The target was a META domain-containing protein from Bacteroidota.

Target sequence: MKKSMWLAAAALWAGWLTTGCATQRNVALPQDVTYVIVSIGGYDTDKDGRPDITFAKSGQFFGSTGCNRYFGQYLSEGPDIEVVGNVGMTRMYCHNQAEQEQLLAREIVKIKKFEVRGNRLTLTTEDGLKIEGVRAK

Starting minibinder sequence: SDEDIEYSDEEKEIIKEVRKELGLKDSDLTKKDRNVIVRFFRLFKANGGKDVNFIFQIFKKFDTDEVEEMIDSVIAQANQ

In silico complex, binder last:
Amino acid sequence: MKKSMWLAAAALWAGWLTTGCATQRNVALPQDVTYVIVSIGGYDTDKDGRPDITFAKSGQFFGSTGCNRYFGQYLSEGPDIEVVGNVGMTRMYCHNQAEQEQLLAREIVKIKKFEVRGNRLTLTTEDGLKIEGVRAK
Amino acid sequence: SDEDIEYSDEEKEIIKEVRKELGLKDSDLTKKDRNVIVRFFRLFKANGGKDVNFIFQIFKKFDTDEVEEMIDSVIAQANQ
């Protein structure tokens, strides 16, 4: 029985080094940068009224749901983020974005981590749901 | 009657600062505008806010009717 073709084991040490190269995302949350929210847990946001989010210095955030305007407060440390207190929102009637608004309002208060890669922001909720944003131009 | 609203010195100062940030004259602020600014400031402080630049960003981006609705939303949630 020939076993010499299993030299793939010797290549595993190289694979170990490459796994270490998936290293550093920017852990600083960009301040006063607006992100257009393009996805909420796989829900594609409405092209005619995409939500957005801006994180302000000193721990506040604000934006649009595509229908209403909102604001809230957050704390962040390293890659960790948490919404604190209640989120204030306007009360306009939503013709086409009511479900999108409800989804965003429900999920934004649950965020626990963020990741920034280039022009993209990913917010991950306590249940693992991802809110995906792209830097506004 | 407008003068009967009792604002602290700090609250009077935030009204003036928001007005200046918006590029407005004192006569451009209504009684309602001043009340909404102070209500937002009180909410901001109650939630541990320290940097008043957030207040300026809000009133630059949203009109006072929108801000009033957002404040009322927070109060309604607190009463649930």

All structures and effects on binding described here were inferred by computation, not observed in experiments.

Step 1 paired F54L with E69L. The binder's Phe54, in helix 4, rested on target strand residues Ala56, Gln60 and Phe62, while its Glu69, in helix 5, touched target Thr90 and hydrogen-bonded to the backbone of Arg91. The pair was predicted to be deleterious and was dropped. No reliable bound structure emerged. Leucine may have covered the strands less well than the aromatic ring, but either mutation could have been responsible.

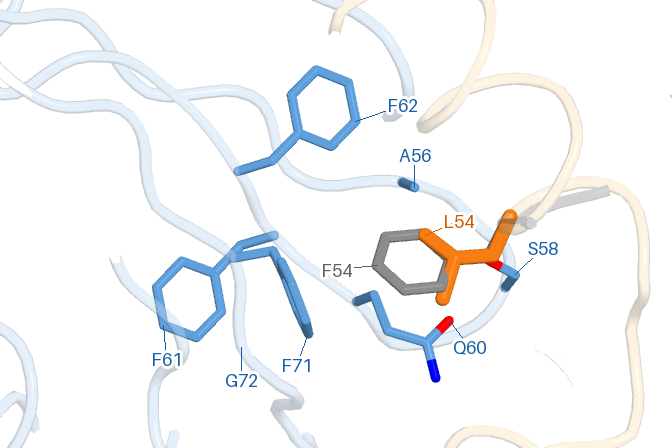
F54L is shown near target Ala56, Gln60, Phe62 and Phe71, with the old side chain gray, the new one orange and the target's residues blue. Throughout, dashed lines are the polar contacts of just the one model drawn; some don't hold up in repeat predictions, and the text doesn't count them.

Step 2 tried S73N in helix 5, where the binder's serine lay against target Gly88 and Met89 and hydrogen-bonded to the Met89 backbone. The variant underperformed the starting design in silico and was set aside. Its placement on the target was uncertain. Possibly the amide could not reproduce the hydroxyl's bond to this target loop.

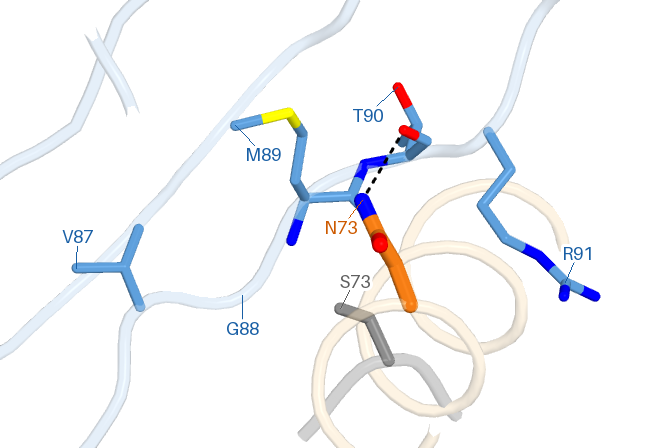
S73N is shown beside the target loop from Val87 to Arg91.

Step 3 made G49P at a binder loop glycine that only grazed target Gln60. The mutation was predicted to be neutral and was not kept. The proline brushed target Ser58 and Gln73, and binder Phe44 gained contact with target Phe71 and Gln73. Meanwhile, binder Asn47 and Asp51 lost touch with target Gln73 and Ser58, respectively, and binder Gln57 lost its hydrogen bond to target Asp32. The gains and losses may have cancelled.

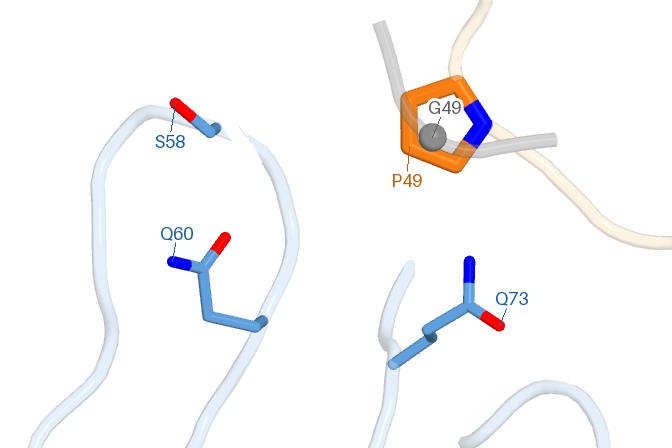
G49P is shown with target Ser58, Gln60 and Gln73.

Step 4 combined F54I and Q77V. Binder Phe54 covered target Ala56, Gln60 and Phe62, and binder Gln77, in helix 5, met target Asn86 and hydrogen-bonded to the Val87 backbone. Together the mutations were predicted to diminish binding, and both were discarded. The complex could not be modelled with confidence. Valine's side chain cannot form a hydrogen bond and isoleucine lacks a flat ring, so either loss could have mattered.

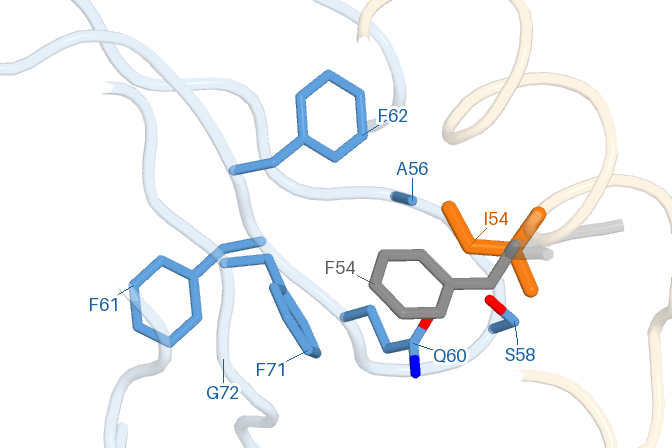
F54I is shown with target Ala56, Gln60, Phe62 and Phe71.

Step 5 introduced I58V and M70K. In the binder's helix 4, Ile58 touched target Phe62, and in helix 5, Met70 lay among target Arg69, Tyr70, Phe71, Gly88, Met89 and Thr90. The combination was predicted to be damaging and was not retained. It gave no dependable binding geometry. Burying a positive charge near target Arg69 was a plausible cost, though it could not be separated from the shortening of binder Ile58.

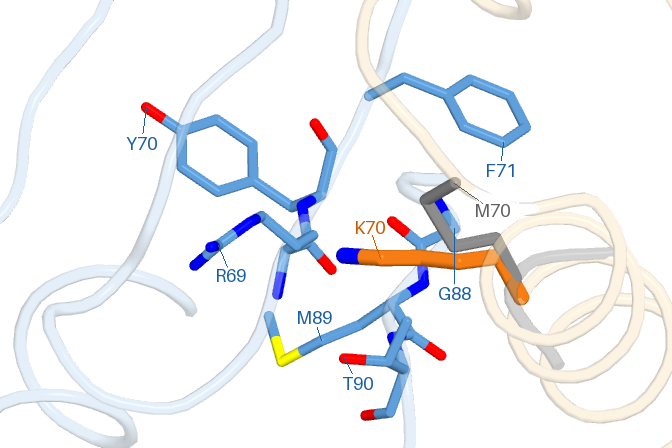
M70K is overlaid on the earlier design's pose, among target Arg69 to Phe71 and Gly88 to Thr90.

Step 6 tested F44M in helix 3, where the binder's phenylalanine made only glancing contact with target Gln60. The change was predicted to be tolerated, with no clear gain, so the starting sequence remained the best design so far. The methionine settled against target Phe71. Exchanging one hydrophobic side chain for another apparently mattered little here.

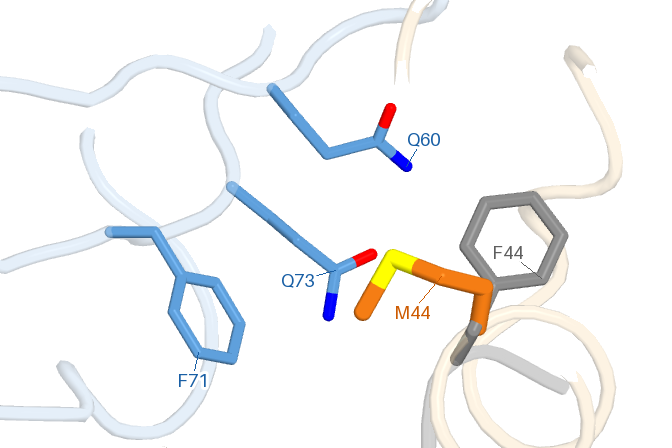
F44M is shown with target Gln60, Phe71 and Gln73.

Step 7 made Q57Y in helix 4. The binder's glutamine had hydrogen-bonded to target Asp32 and leaned on target Phe62. Tyrosine was predicted to diminish binding and was rejected. With no trustworthy model of its contacts, one possibility was that the rigid, bulky ring could not place its hydroxyl where the amide had met Asp32.

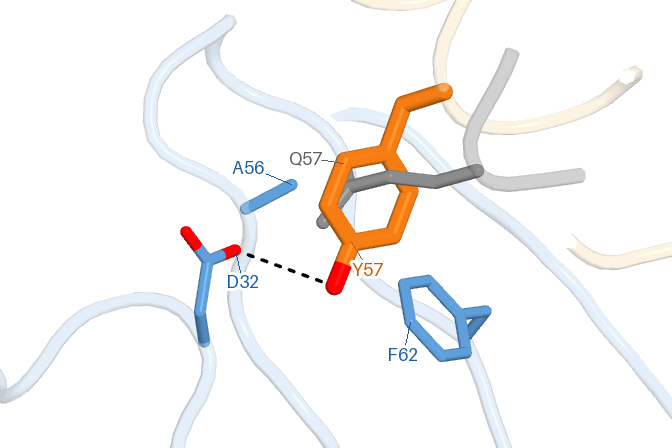
Q57Y is shown with target Asp32, Ala56 and Phe62.

Step 8 tried F40D, replacing a ring in the binder's helix 3 that sat against target Phe71. The prediction was deleterious, and the phenylalanine stayed. No convincing bound arrangement was found. A short, charged aspartate probably lost the hydrophobic contact and would have been costly to strip of water beside an aromatic ring.

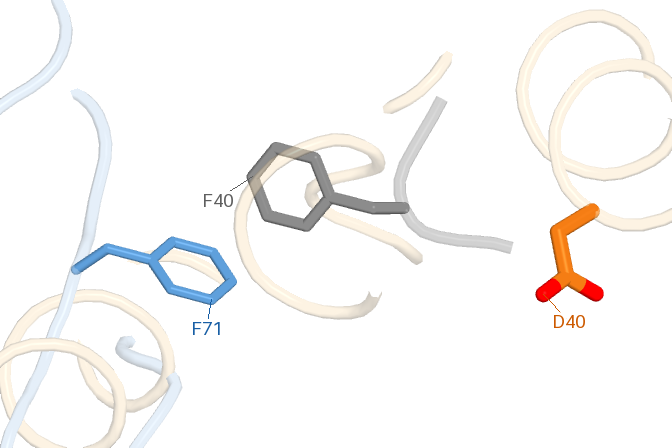
F40D is overlaid on the earlier design's pose, next to target Phe71.

Step 9 joined D51S to I58V. The binder's loop residue Asp51 touched target Ser58, and its Ile58 touched target Phe62. This variant underperformed in silico and was dropped, with its contacts unresolved. Both variants containing I58V had now fared worse, which suggested that isoleucine's extra carbon helped fill the space beside target Phe62, although neither isolated that change.

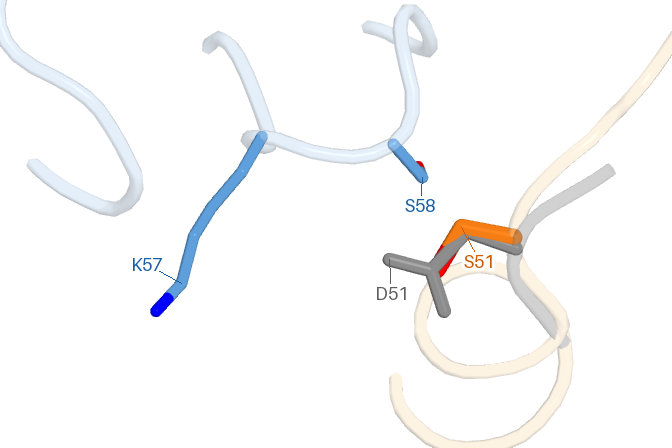
D51S is shown with target Lys57 and Ser58.

Step 10 coupled D51S with A76K. Binder Asp51 lay against target Ser58, while binder Ala76, in helix 5, scarcely reached target Arg91. The pair was predicted to be damaging, and neither mutation was carried forward. The binder could not be positioned reliably. The lysine might have been repelled by Arg91, or the loss of aspartate, shared with the previous step, might have been the cause.

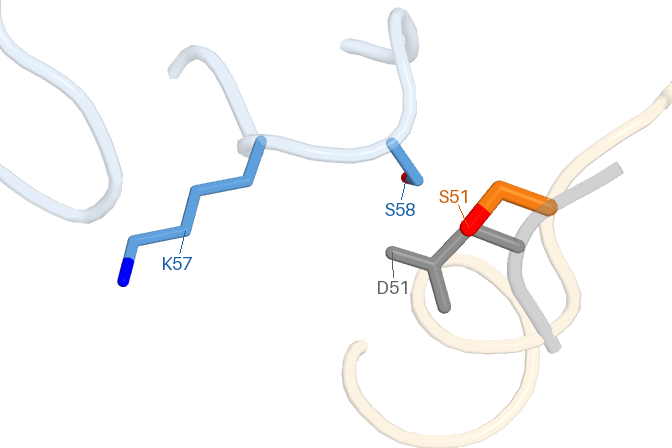
D51S is shown beside target Lys57 and Ser58.

Step 11 brought together F54L and F62N. Binder Phe54 contacted target Ala56, Gln60 and Phe62, and the binder's own Phe62, in a loop, contacted target Phe62 and Arg69. The double mutation was predicted to diminish binding and was discarded. It yielded no credible complex. Removing two rings from around target Phe62 likely thinned the hydrophobic packing, but the share of each was unknown.

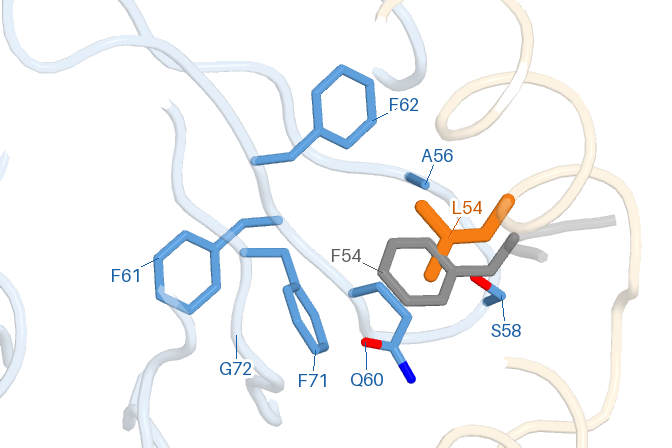
F54L is shown with target Ala56, Gln60, Phe62 and Phe71.

Step 12 made D63T at a binder loop position with no persistent target contact. The mutation was predicted to be beneficial, and this variant became the best design so far. Threonine made no lasting contact either, so the interface did not explain the gain.

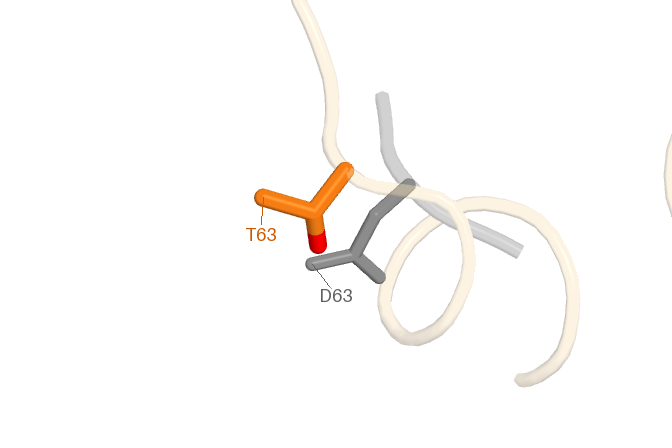
D63T is shown with no target residue close enough to be drawn.

Step 13 added V74Y in helix 5, where the binder's valine touched target Phe71. The variant outperformed the best design so far by a wide margin in silico and replaced it. Tyr74 kept the contact with target Phe71, extended to Asn86 and Gly88, and hydrogen-bonded to target Gln73. Tyrosine probably suited this site because its ring could span the strand and the neighboring loop while its hydroxyl could satisfy a polar partner.

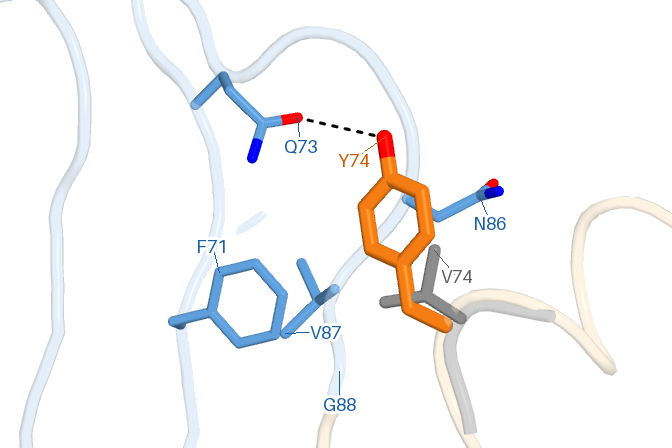
V74Y is shown with target Phe71, Gln73 and Asn86 to Gly88.

Step 14 tested V18F on the design carrying D63T and V74Y. Val18, in the binder's helix 2, had no consistent contact with the target. Phenylalanine was predicted to be deleterious and was not kept. It likewise formed no stable target contact, leaving the result unexplained, although a larger side chain might have strained the binder's own fold.

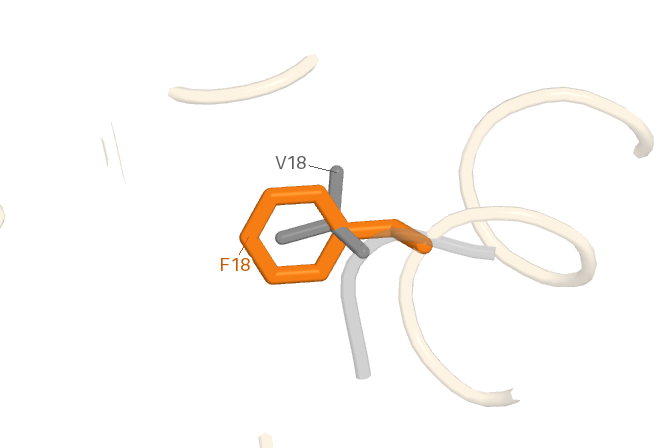
V18F is shown with no target residue near enough to appear.

Step 15 paired E69Y with S73D in helix 5. Binder Glu69 touched target Thr90 and hydrogen-bonded to the Arg91 backbone, while binder Ser73 touched target Gly88 and Met89 and hydrogen-bonded to the Met89 backbone. The pair was predicted to boost binding, and both mutations joined the best design so far. Tyr69 lay along target Met89, Thr90 and Arg91. Asp73 preserved the contact and backbone bond with Met89 and added a salt bridge to Arg91. Elsewhere, binder Asp51 reached target Lys57, and binder Lys61 reached target Gly63. Charge pairing might explain why aspartate was accommodated where the similarly sized asparagine had underperformed, but the tyrosine's broader packing could also have supplied the gain.

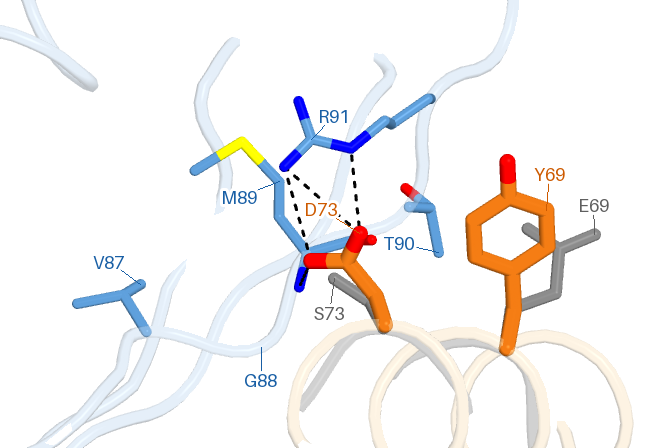
S73D and E69Y are shown along target Val87 to Arg91.

Step 16 tried M70D. The binder's methionine was then nestled among target Arg69, Tyr70, Phe71, Gly88 and Met89. Aspartate was predicted to be severely damaging and was rejected. No bound structure could be assigned with confidence. Since the variant with lysine here had also fared worse, this site between strand and loop probably needed a long, nonpolar side chain and disfavored charge of either sign.

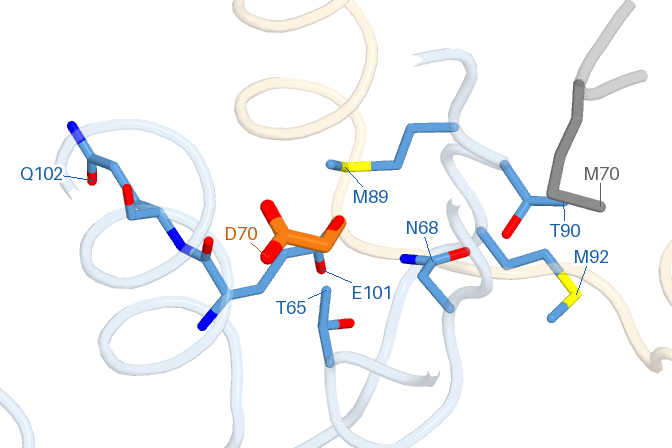
M70D is overlaid on the earlier design's pose, with target residues including Thr65, Asn68, Met89, Thr90 and Met92.

Step 17 combined E66Q and Y74E in helix 5. Binder Glu66 touched target Arg69 and Thr90 and formed a salt bridge with that arginine. Binder Tyr74 covered target Phe71, Asn86 and Gly88, with a hydrogen bond to Gln73 and a backbone hydrogen bond to Asn86. The pair was predicted to be strongly deleterious and was dropped. Its binding geometry remained uncertain. Glutamine could not keep the salt bridge, and glutamate put a charge in place of the ring beside target Phe71, so both may have contributed.

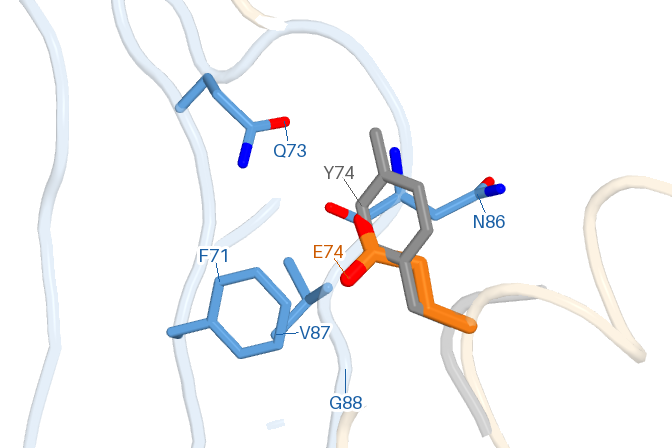
Y74E is overlaid on the earlier design's pose, near target Phe71, Gln73 and Asn86 to Gly88.

The best design overall came from step 15 and carried D63T, E69Y, S73D and V74Y. It far outperformed the starting design in silico, and its interface was modelled with confidence.

Final sequence: SDEDIEYSDEEKEIIKEVRKELGLKDSDLTKKDRNVIVRFFRLFKANGGKDVNFIFQIFKKFTTDEVEYMIDDYIAQANQ

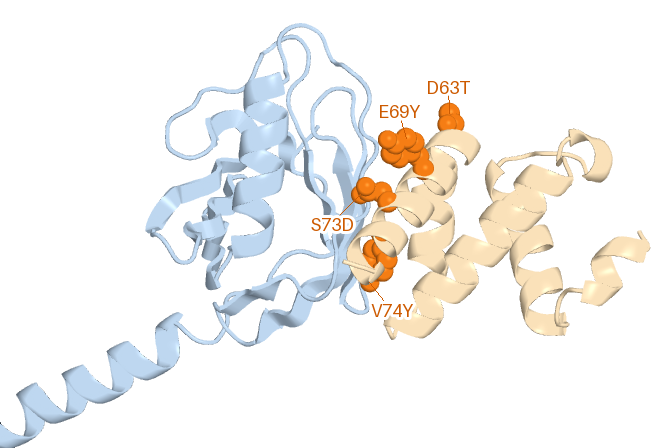
The whole final complex is shown with the target pale blue, the binder pale orange and the side chains changed by D63T, E69Y, S73D and V74Y as orange spheres.

Taken together, the predictions favored a binder that covered the target's strand residues Phe62 and Phe71 with hydrophobic side chains. Binder Phe40, Leu43, Phe54, Met70 and Tyr74 surrounded target Phe71, while binder Phe54, Ile58 and Phe62 met target Phe62. The clearest single preference was for tyrosine at binder position 74, where it offered both a broad ring and a hydrogen bond. Position 70 favored a long, nonpolar side chain and position 40 a hydrophobic ring. The case for aromatics at 54 and 62 and isoleucine at 58 rested only on paired mutations.

Around that core, the predictions favored matched polar partners. Acidic side chains at binder positions 66 and 73 paired with target Arg69 and Arg91, with Asp73 favored in the company of an aromatic Tyr69 along the target loop. Binder Lys61 paired with target Asp52, and binder Gln57 and Gln77 hydrogen-bonded to target Asp32 and the Val87 backbone, respectively. Threonine was preferred at binder position 63 for no evident reason, while methionine at 44 and proline at 49 made little difference. The changes to avoid, by these predictions, were charge at binder positions 40, 70 and probably 74, smaller side chains around target Phe62, tyrosine at 57, asparagine at 73 and phenylalanine at 18.